Editing a minibinder against TsaE

The target is the tRNA threonylcarbamoyladenosine biosynthesis protein TsaE from Alphaproteobacteria.

Target sequence: MTGTTLACTLYSPAQTCDVARALAPRLGAGDVILVSGDVGAGKTHFARCLIQARLIAPEDVPSPTYTLVQTYPVPDGEVWHADLYRVTGPSEIIELGLTDAFDAAICLVEWPDRLGDLAPENALWLDLAMTDRPEMRRMTLRWRDPRWASRLEGLCDG

Starting binder sequence: RRKRKVVLLLPNGELAPFELYEESPEEFKKKARKFLSKYLEKGIINDEEFEEIFEELLRHYKAFNQ

Here is the predicted structure of the unmutated complex.
């Protein structure tokens, strides 16, 4: 199965977090999630919930101004969290080491349009869209790599 | 040894990696000030940006060493 999609409605920020927590244990090194959406759509909330689910102990996740990348040691490797909003070109992506991390770690990338042609073909694309209801979000997942079909099974059943 | 890497984007566009370890607040603060002082001395950051970045690194440290 090549190039498929899945969509679901999240009725609260808690449901956004439930999806992130359900997905977290299904991920491993080499998995990249590209998280798109407007400011306030819940991208960082999703990423925070997913990271927290992989950590040995809970951590506060600060709202950074200057930080582009944080790495999180987890029991079976590492999670990279990148916010590319301020990135202007592909040379910065390469200099960050992010393209190497795509092969070696779990990567959560916000504002992934900044990757351009550097976006990995095997990534999961996750879009969060606001609706006319303030706490409600439409989550749309799309992928080309067949790895994601089984990992996403049951994720939106709820 | 548990560590966290953060990569900062400085105002001039330079990427500046910084590593957090399980360490005392005193050890962290000394390391962070030394790290930022080199960018201050080069004029890459000003005093206000120094304080802002230091506070951001401190928040990362507190989260990591919580």
């Amino acid at each position: 199965m090549t190039g498929t999609t899945l969509a679901c409605t999240l009725y609260s920020p808690a449901q956004t977090c439930d999806v992130a927590r359900a997905l977290a244990p299904r991920l491993g090194a080499g998995d990249v999630i590209l998280v798109s959406g407007d400011v306030g759509a819940g991208k960082t909330h999703f990423a925070r919930c997913l990271i927290q689910a992989r950590l040995i102990a809970p951590e506060d996740v600060p709202s950074p101004t200057y930080t582009l990348v944080q790495t999180y040691p987890v029991p079976d490797g590492e999670v990279w969290h990148a916010d590319l909003y301020r990135v202007t070109g592909p040379s910065e992506i390469i200099e960050l080491g992010l393209t190497d991390a795509f092969d070696a770690a779990i990567c959560l990338v916000e504002w992934p349009d900044r990757l351009g042609d550097l976006a990995p073909e095997n990534a999961l694309w996750l879009d969060l869209a606001m609706t006319d209801r303030p706490e409600m979000r439409r989550m749309t997942l799309r992928w080309r790599d067949p790895r994601w079909a089984s990992r996403l099974e049951g994720l939106c059943d709820g | 040894r548990r560590k966290r890497k953060v990569v900062l984007l400085l105002p001039n566009g330079e990427l500046a990696p910084f590593e957090l370890y399980e360490e005392s607040p005193e050890e962290f603060k000394k390391k962070a000030r030394k790290f930022l002082s080199k960018y201050l001395e080069k004029g890459i950051i000003n005093d206000e940006e120094f304080e802002e970045i230091f506070e951001e690194l401190l928040r990362h440290y507190k989260a990591f060493n919580q």

All structures and binding effects here come from a computer model, not from measurements.

The first step combines L9V and L15P, and computed binding falls sharply. On the binder's first strand, Val9 keeps leucine's contacts with target Tyr66 and Arg86 but no longer reaches Leu68. On the second strand, Pro15 still touches target Leu96 but loses Glu95. Both side chains are shorter, and proline suits strands poorly, so either edit could be responsible.

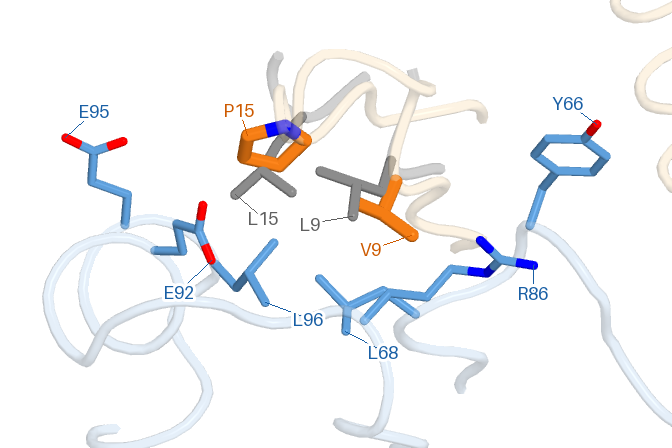
L9V and L15P near target Tyr66, Leu68, Arg86, Glu95 and Leu96, with old side chains gray, new ones orange and target residues blue. Dashes in these pictures mark polar contacts in a single prediction; the text follows the consensus of the predictions, so the two can differ.

H60N, in the binder's second helix, brings a large predicted gain. Histidine lay against target Thr67 and Gln70 and hydrogen-bonded to both. Asparagine keeps only the bond to Gln70, while binder Arg4 comes into contact with that same glutamine. A smaller polar side chain may let its neighbors settle more comfortably. This design becomes the baseline.

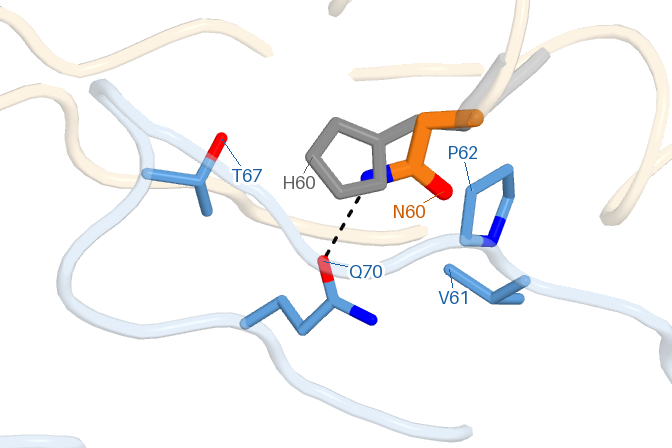
H60N with target Val61, Pro62, Thr67 and Gln70.

K62E leaves computed binding about level. Neither side chain makes lasting contact with the target from this spot on the second helix, which may be why the charge reversal matters so little. Binder Arg2 loses touch with target Pro73, apparently at little cost. The baseline stays.

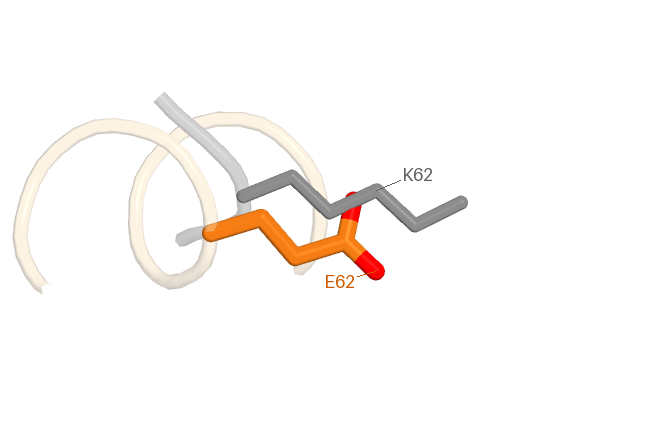
K62E, with no target residue close enough to draw.

With R4H, computed binding goes down steeply. Arginine on the first strand formed a salt bridge with target Glu59 and a hydrogen bond to the backbone of Thr71. Histidine sits among target Gln70, Thr71 and Tyr72 and bonds to Gln70, but makes neither of those links. Shorter and mostly uncharged, it seems a poor substitute.

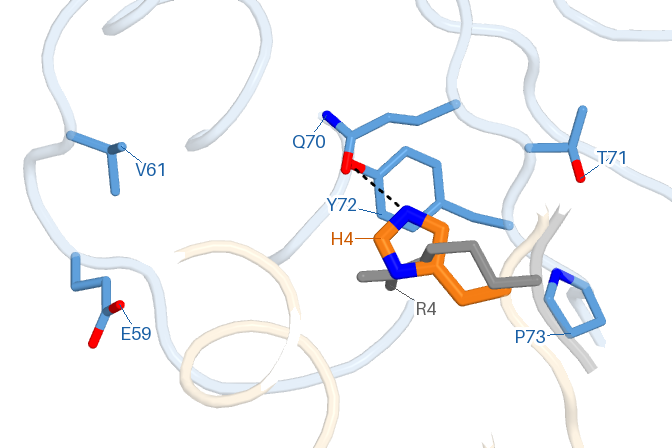
R4H beside target Glu59, Gln70, Thr71 and Tyr72.

Next come R4Y and L9M, for a large predicted loss. Tyr4 gives up arginine's contacts, including the salt bridge, and rests against target Pro73 instead. Met9 preserves leucine's contacts and adds a backbone hydrogen bond to target Arg86. Position 4 is the likelier cause, though the edits are not separated.

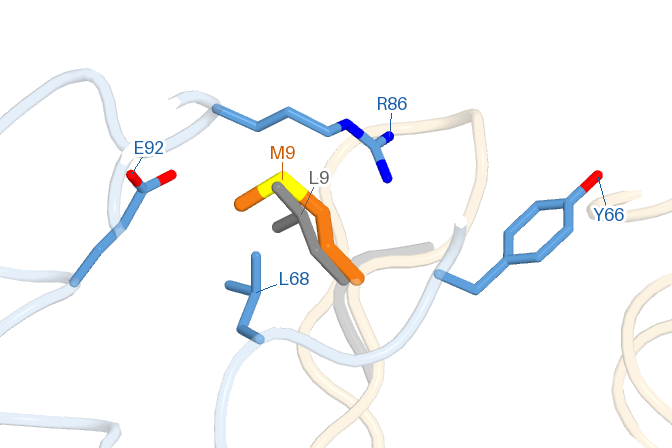
L9M with target Tyr66, Leu68, Arg86 and Glu92.

V7L with Q66H lowers computed binding. Like valine, Leu7 pairs its backbone with target Leu68 and Val69 and touches Val69 and Leu96. At the binder's C-terminus, His66 loses glutamine's hydrogen bond to the backbone of target Pro58 and only grazes Ala57. The cost could come from that bond or from replacing valine, whose branched shape favors strands.

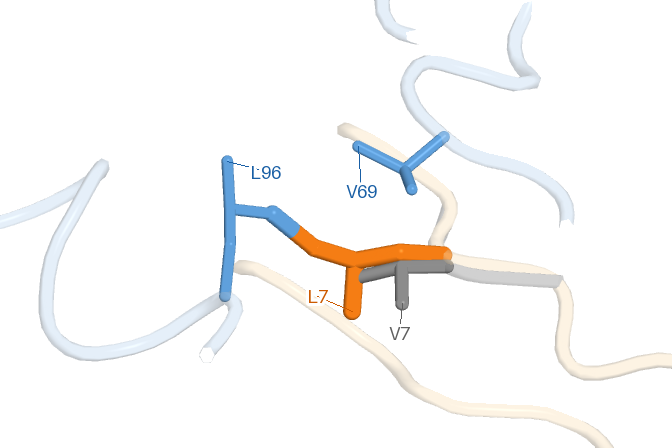
V7L next to target Val69 and Leu96.

A large predicted loss follows R4I and F64M. Ile4 retains contact with target Tyr72, but its hydrocarbon side chain can form neither the salt bridge nor the hydrogen bond. Near the end of the second helix, Met64 leaves target Pro73, where phenylalanine's ring had rested. Both changes plausibly contribute.

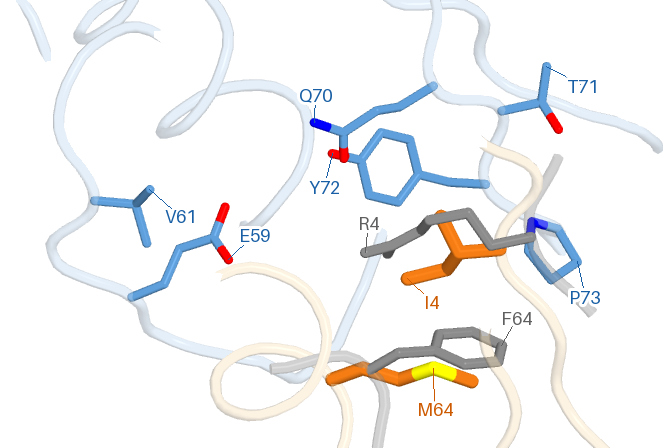
R4I and F64M near target Glu59, Tyr72 and Pro73.

K3E sends computed binding far down. Old and new side chains in this N-terminal loop only brush target Pro73, so their own contacts do not explain it. Elsewhere, binder Asn60 loses its bond to target Gln70 as Arg4 gains one, and binder Gln66 lets go of target Pro58. The charge reversal may shift how the binder sits.

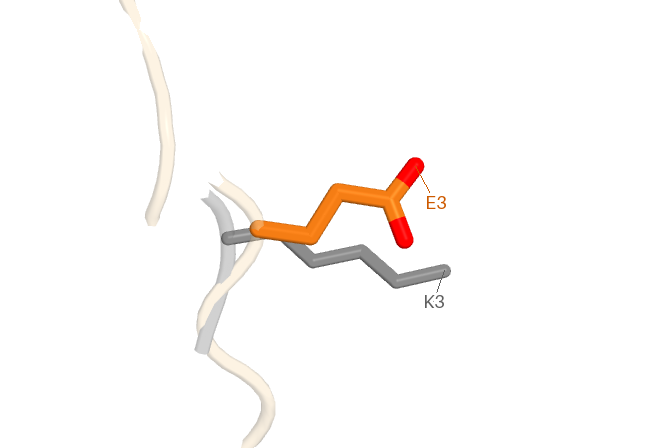
K3E, with no target residue near enough to show.

The pairing of V7M and E52H gives a predicted loss. Met7 keeps the backbone pairing and the contact with target Leu96, but its side chain leaves Val69. On the second helix, Glu52 lay against target Tyr66 and hydrogen-bonded to it, whereas histidine hardly reaches it. Either weakened contact could account for the drop.

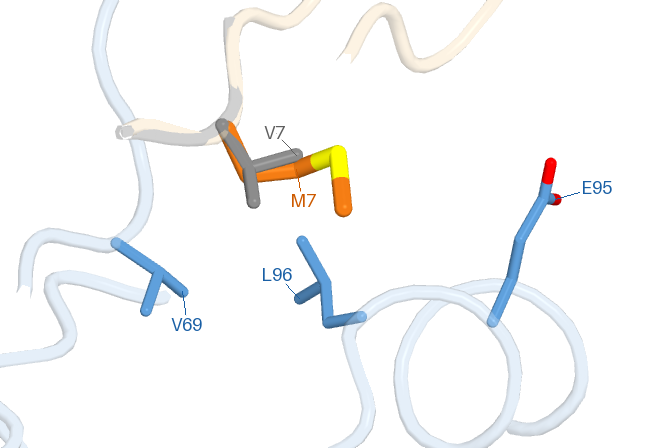
V7M with target Val69, Glu95 and Leu96.

Computed binding drops heavily with L8F and P11S. Phe8 touches target Tyr66 and Thr67, as leucine did. In the loop after the first strand, serine loses proline's contact with Tyr66. The bulkier ring may fit poorly, or the loop may need proline's rigidity.

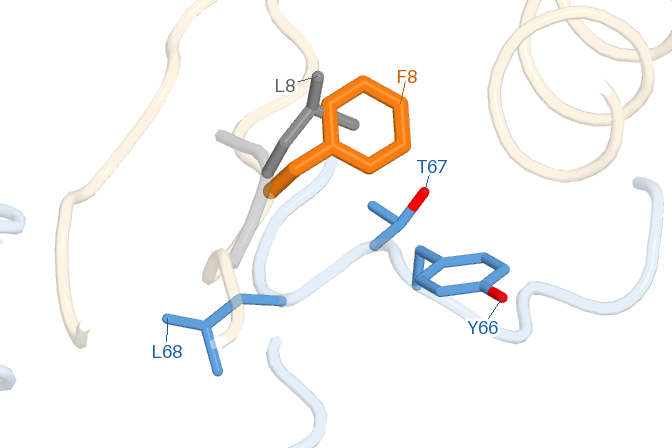
L8F beside target Tyr66, Thr67 and Leu68.

Q66R makes no appreciable difference to computed binding, and the baseline holds. Arginine skims target Ala57 and Pro58 without glutamine's hydrogen bond, and binder Pro11 slips off target Tyr66. Neither contact seems essential, which makes V7L the stronger suspect in its earlier pairing with Q66H.

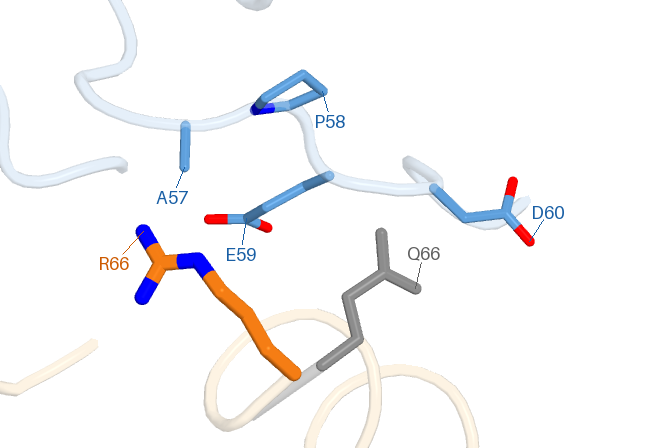
Q66R near target Ala57, Pro58, Glu59 and Asp60.

For R4G with L8E, the result is a large predicted loss. Glycine has no side chain to reach target Glu59 and makes only glancing contact with Thr71. Glu8 stays against target Tyr66 and Thr67 and adds hydrogen bonds to Thr67. These do not rescue the pair, and confining a charge where leucine sat may carry its own cost.

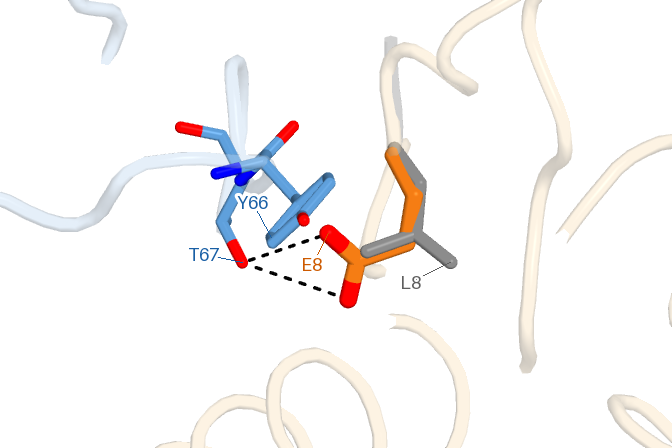
L8E with target Tyr66 and Thr67.

After L9W, computed binding is essentially unchanged. Tryptophan keeps leucine's contacts with target Tyr66, Leu68 and Arg86 and extends to Val87 and Glu92, while binder Pro11 loses contact with Tyr66. There appears to be room for a large ring but no net reward, so leucine stays.

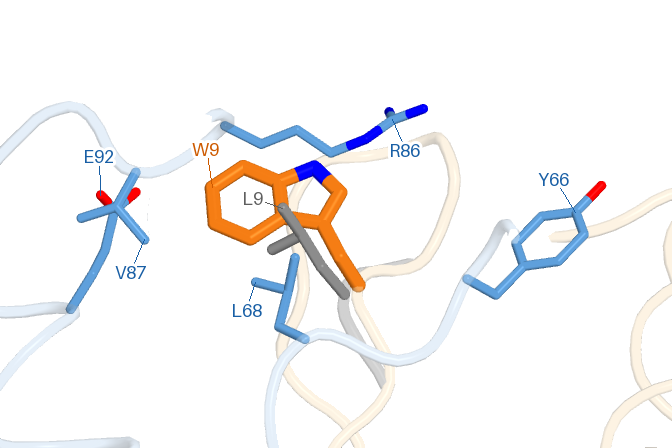
L9W among target Tyr66, Leu68, Arg86, Val87 and Glu92.

L20F and K30E together raise computed binding. Position 20 is on the binder's second strand and position 30 on its first helix, and neither has steady contact with the target before or after. The contacts offer no explanation, though an effect on the binder's own fold is possible. Both edits join H60N in the new baseline.

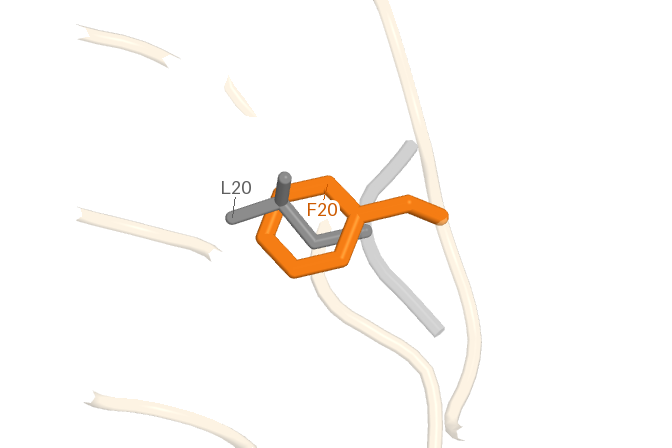
L20F, with no target residue within drawing range.

Combining N60Y with K62E produces a large predicted loss. Tyr60 trades asparagine's hydrogen bond to target Gln70 for one to the Thr71 backbone, and lies against Gln70 and Tyr72. Binder Arg4 and Val6 both lose contact with Gln70. Glu62 remains clear of the target and was neutral alone on the previous baseline, so crowding by the tyrosine is the likely cause.

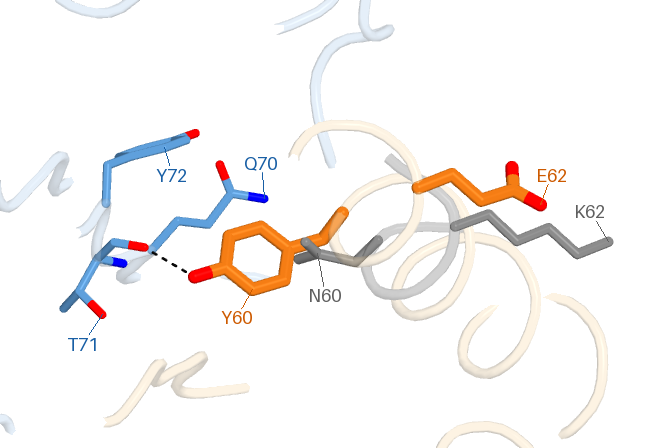
N60Y and K62E, with target Gln70, Thr71 and Tyr72.

G13N and N60E pull computed binding down a long way. Asn13, on the second strand, makes faint contact with target Glu92 where glycine had none. Glu60 still hydrogen-bonds to target Gln70 and now presses against it, while binder Arg4 and Val6 again lose that contact. This fits the idea of limited room at position 60, although the added charge or the loss of glycine's flexibility could also matter.

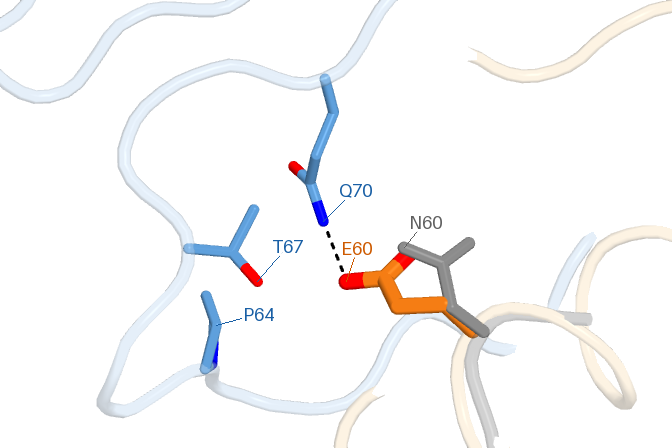
N60E with target Pro64, Thr67 and Gln70.

L9Y registers as neither a predicted gain nor a loss. Tyrosine preserves leucine's contacts and adds a hydrogen bond to target Glu92. Such a bond may do little more than replace bonds to water. The baseline keeps leucine.

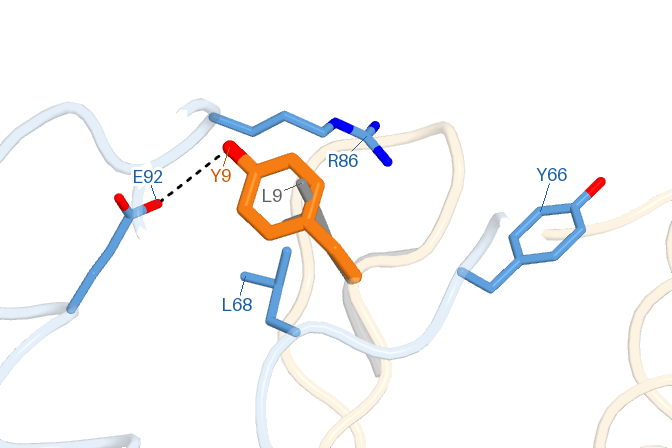
L9Y near target Tyr66, Leu68, Arg86 and Glu92.

Computed binding holds steady with I53L. Both side chains rest against target Tyr66 from the second helix, suggesting that either hydrophobic shape serves. The edit is not carried forward.

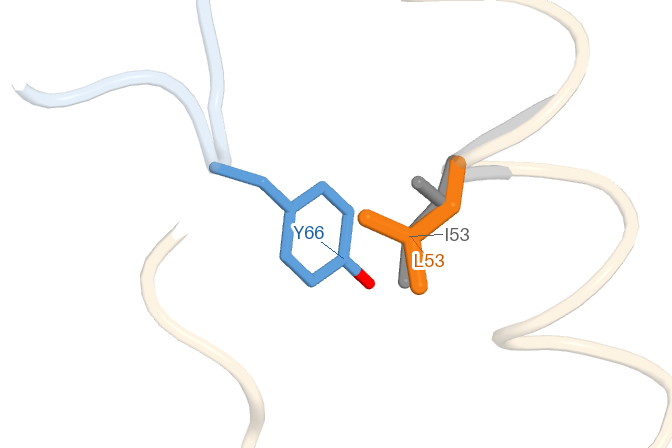
I53L beside target Tyr66.

R4K with E48K results in a large predicted loss. Lys4 keeps the salt bridge to target Glu59 and bonds to Gln70, but loses arginine's hydrogen bond to the Thr71 backbone. Position 48, on the second helix, has no steady target contact either way. Binder Val6, Arg59 and Ala63 also lose touch with target Gln70, Pro62 and Val61, respectively. Positive charge alone may be insufficient at position 4, but E48K could share the blame.

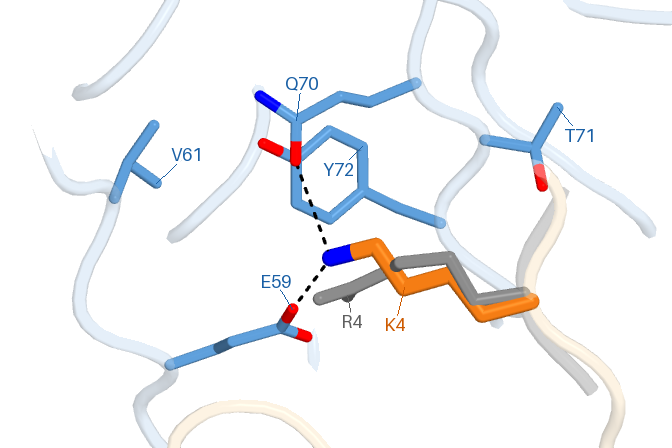
R4K with target Glu59, Gln70, Thr71 and Tyr72.

The best design overall carries L20F, K30E and H60N. Its computed binding is far above that of the start, and its interface is predicted with confidence.

Final binder sequence: RRKRKVVLLLPNGELAPFEFYEESPEEFKEKARKFLSKYLEKGIINDEEFEEIFEELLRNYKAFNQ

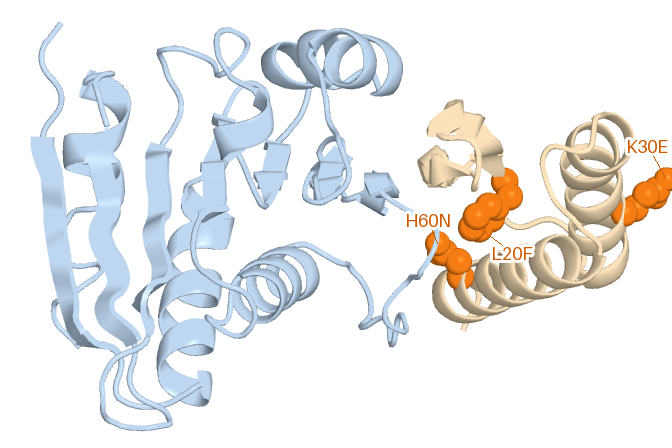
The whole final complex, with the target pale blue, the binder pale orange and the side chains that differ from the start as orange spheres.

For this target, the predictions favor a binder strand that pairs through its backbone at positions 5, 7 and 9 with the target stretch from Tyr66 to Thr71. Arginine is preferred at position 4, where it reaches both target Glu59 and the Thr71 backbone. Every design replacing it has much lower computed binding, although only histidine is tested alone. Valine at 7 and leucine at 8 and 15 supply hydrophobic contacts around target Val69, Tyr66 and Leu96, and are best kept on the evidence of paired edits. Position 9 accepts leucine, tyrosine or tryptophan, all of which reach target Leu68 and Arg86.

On the binder's second helix, the clearest predicted preference is for small, neutral asparagine at 60, hydrogen-bonded to target Gln70. Target Tyr66 is met by binder Glu52 and by isoleucine or leucine at 53. Binder Glu56, never edited, bonds along target Thr65 to Thr67, and binder Phe64 covers target Pro73. Away from the interface, Phe20 and Glu30 are favored as a pair.

The predictions argue against glutamate at binder position 3 and, less directly, against larger side chains at 60 or shortening those at 9 and 15 together. Extra contacts at position 9 bring no predicted gain, so the fit around target Gln70 appears to matter more than covering additional surface.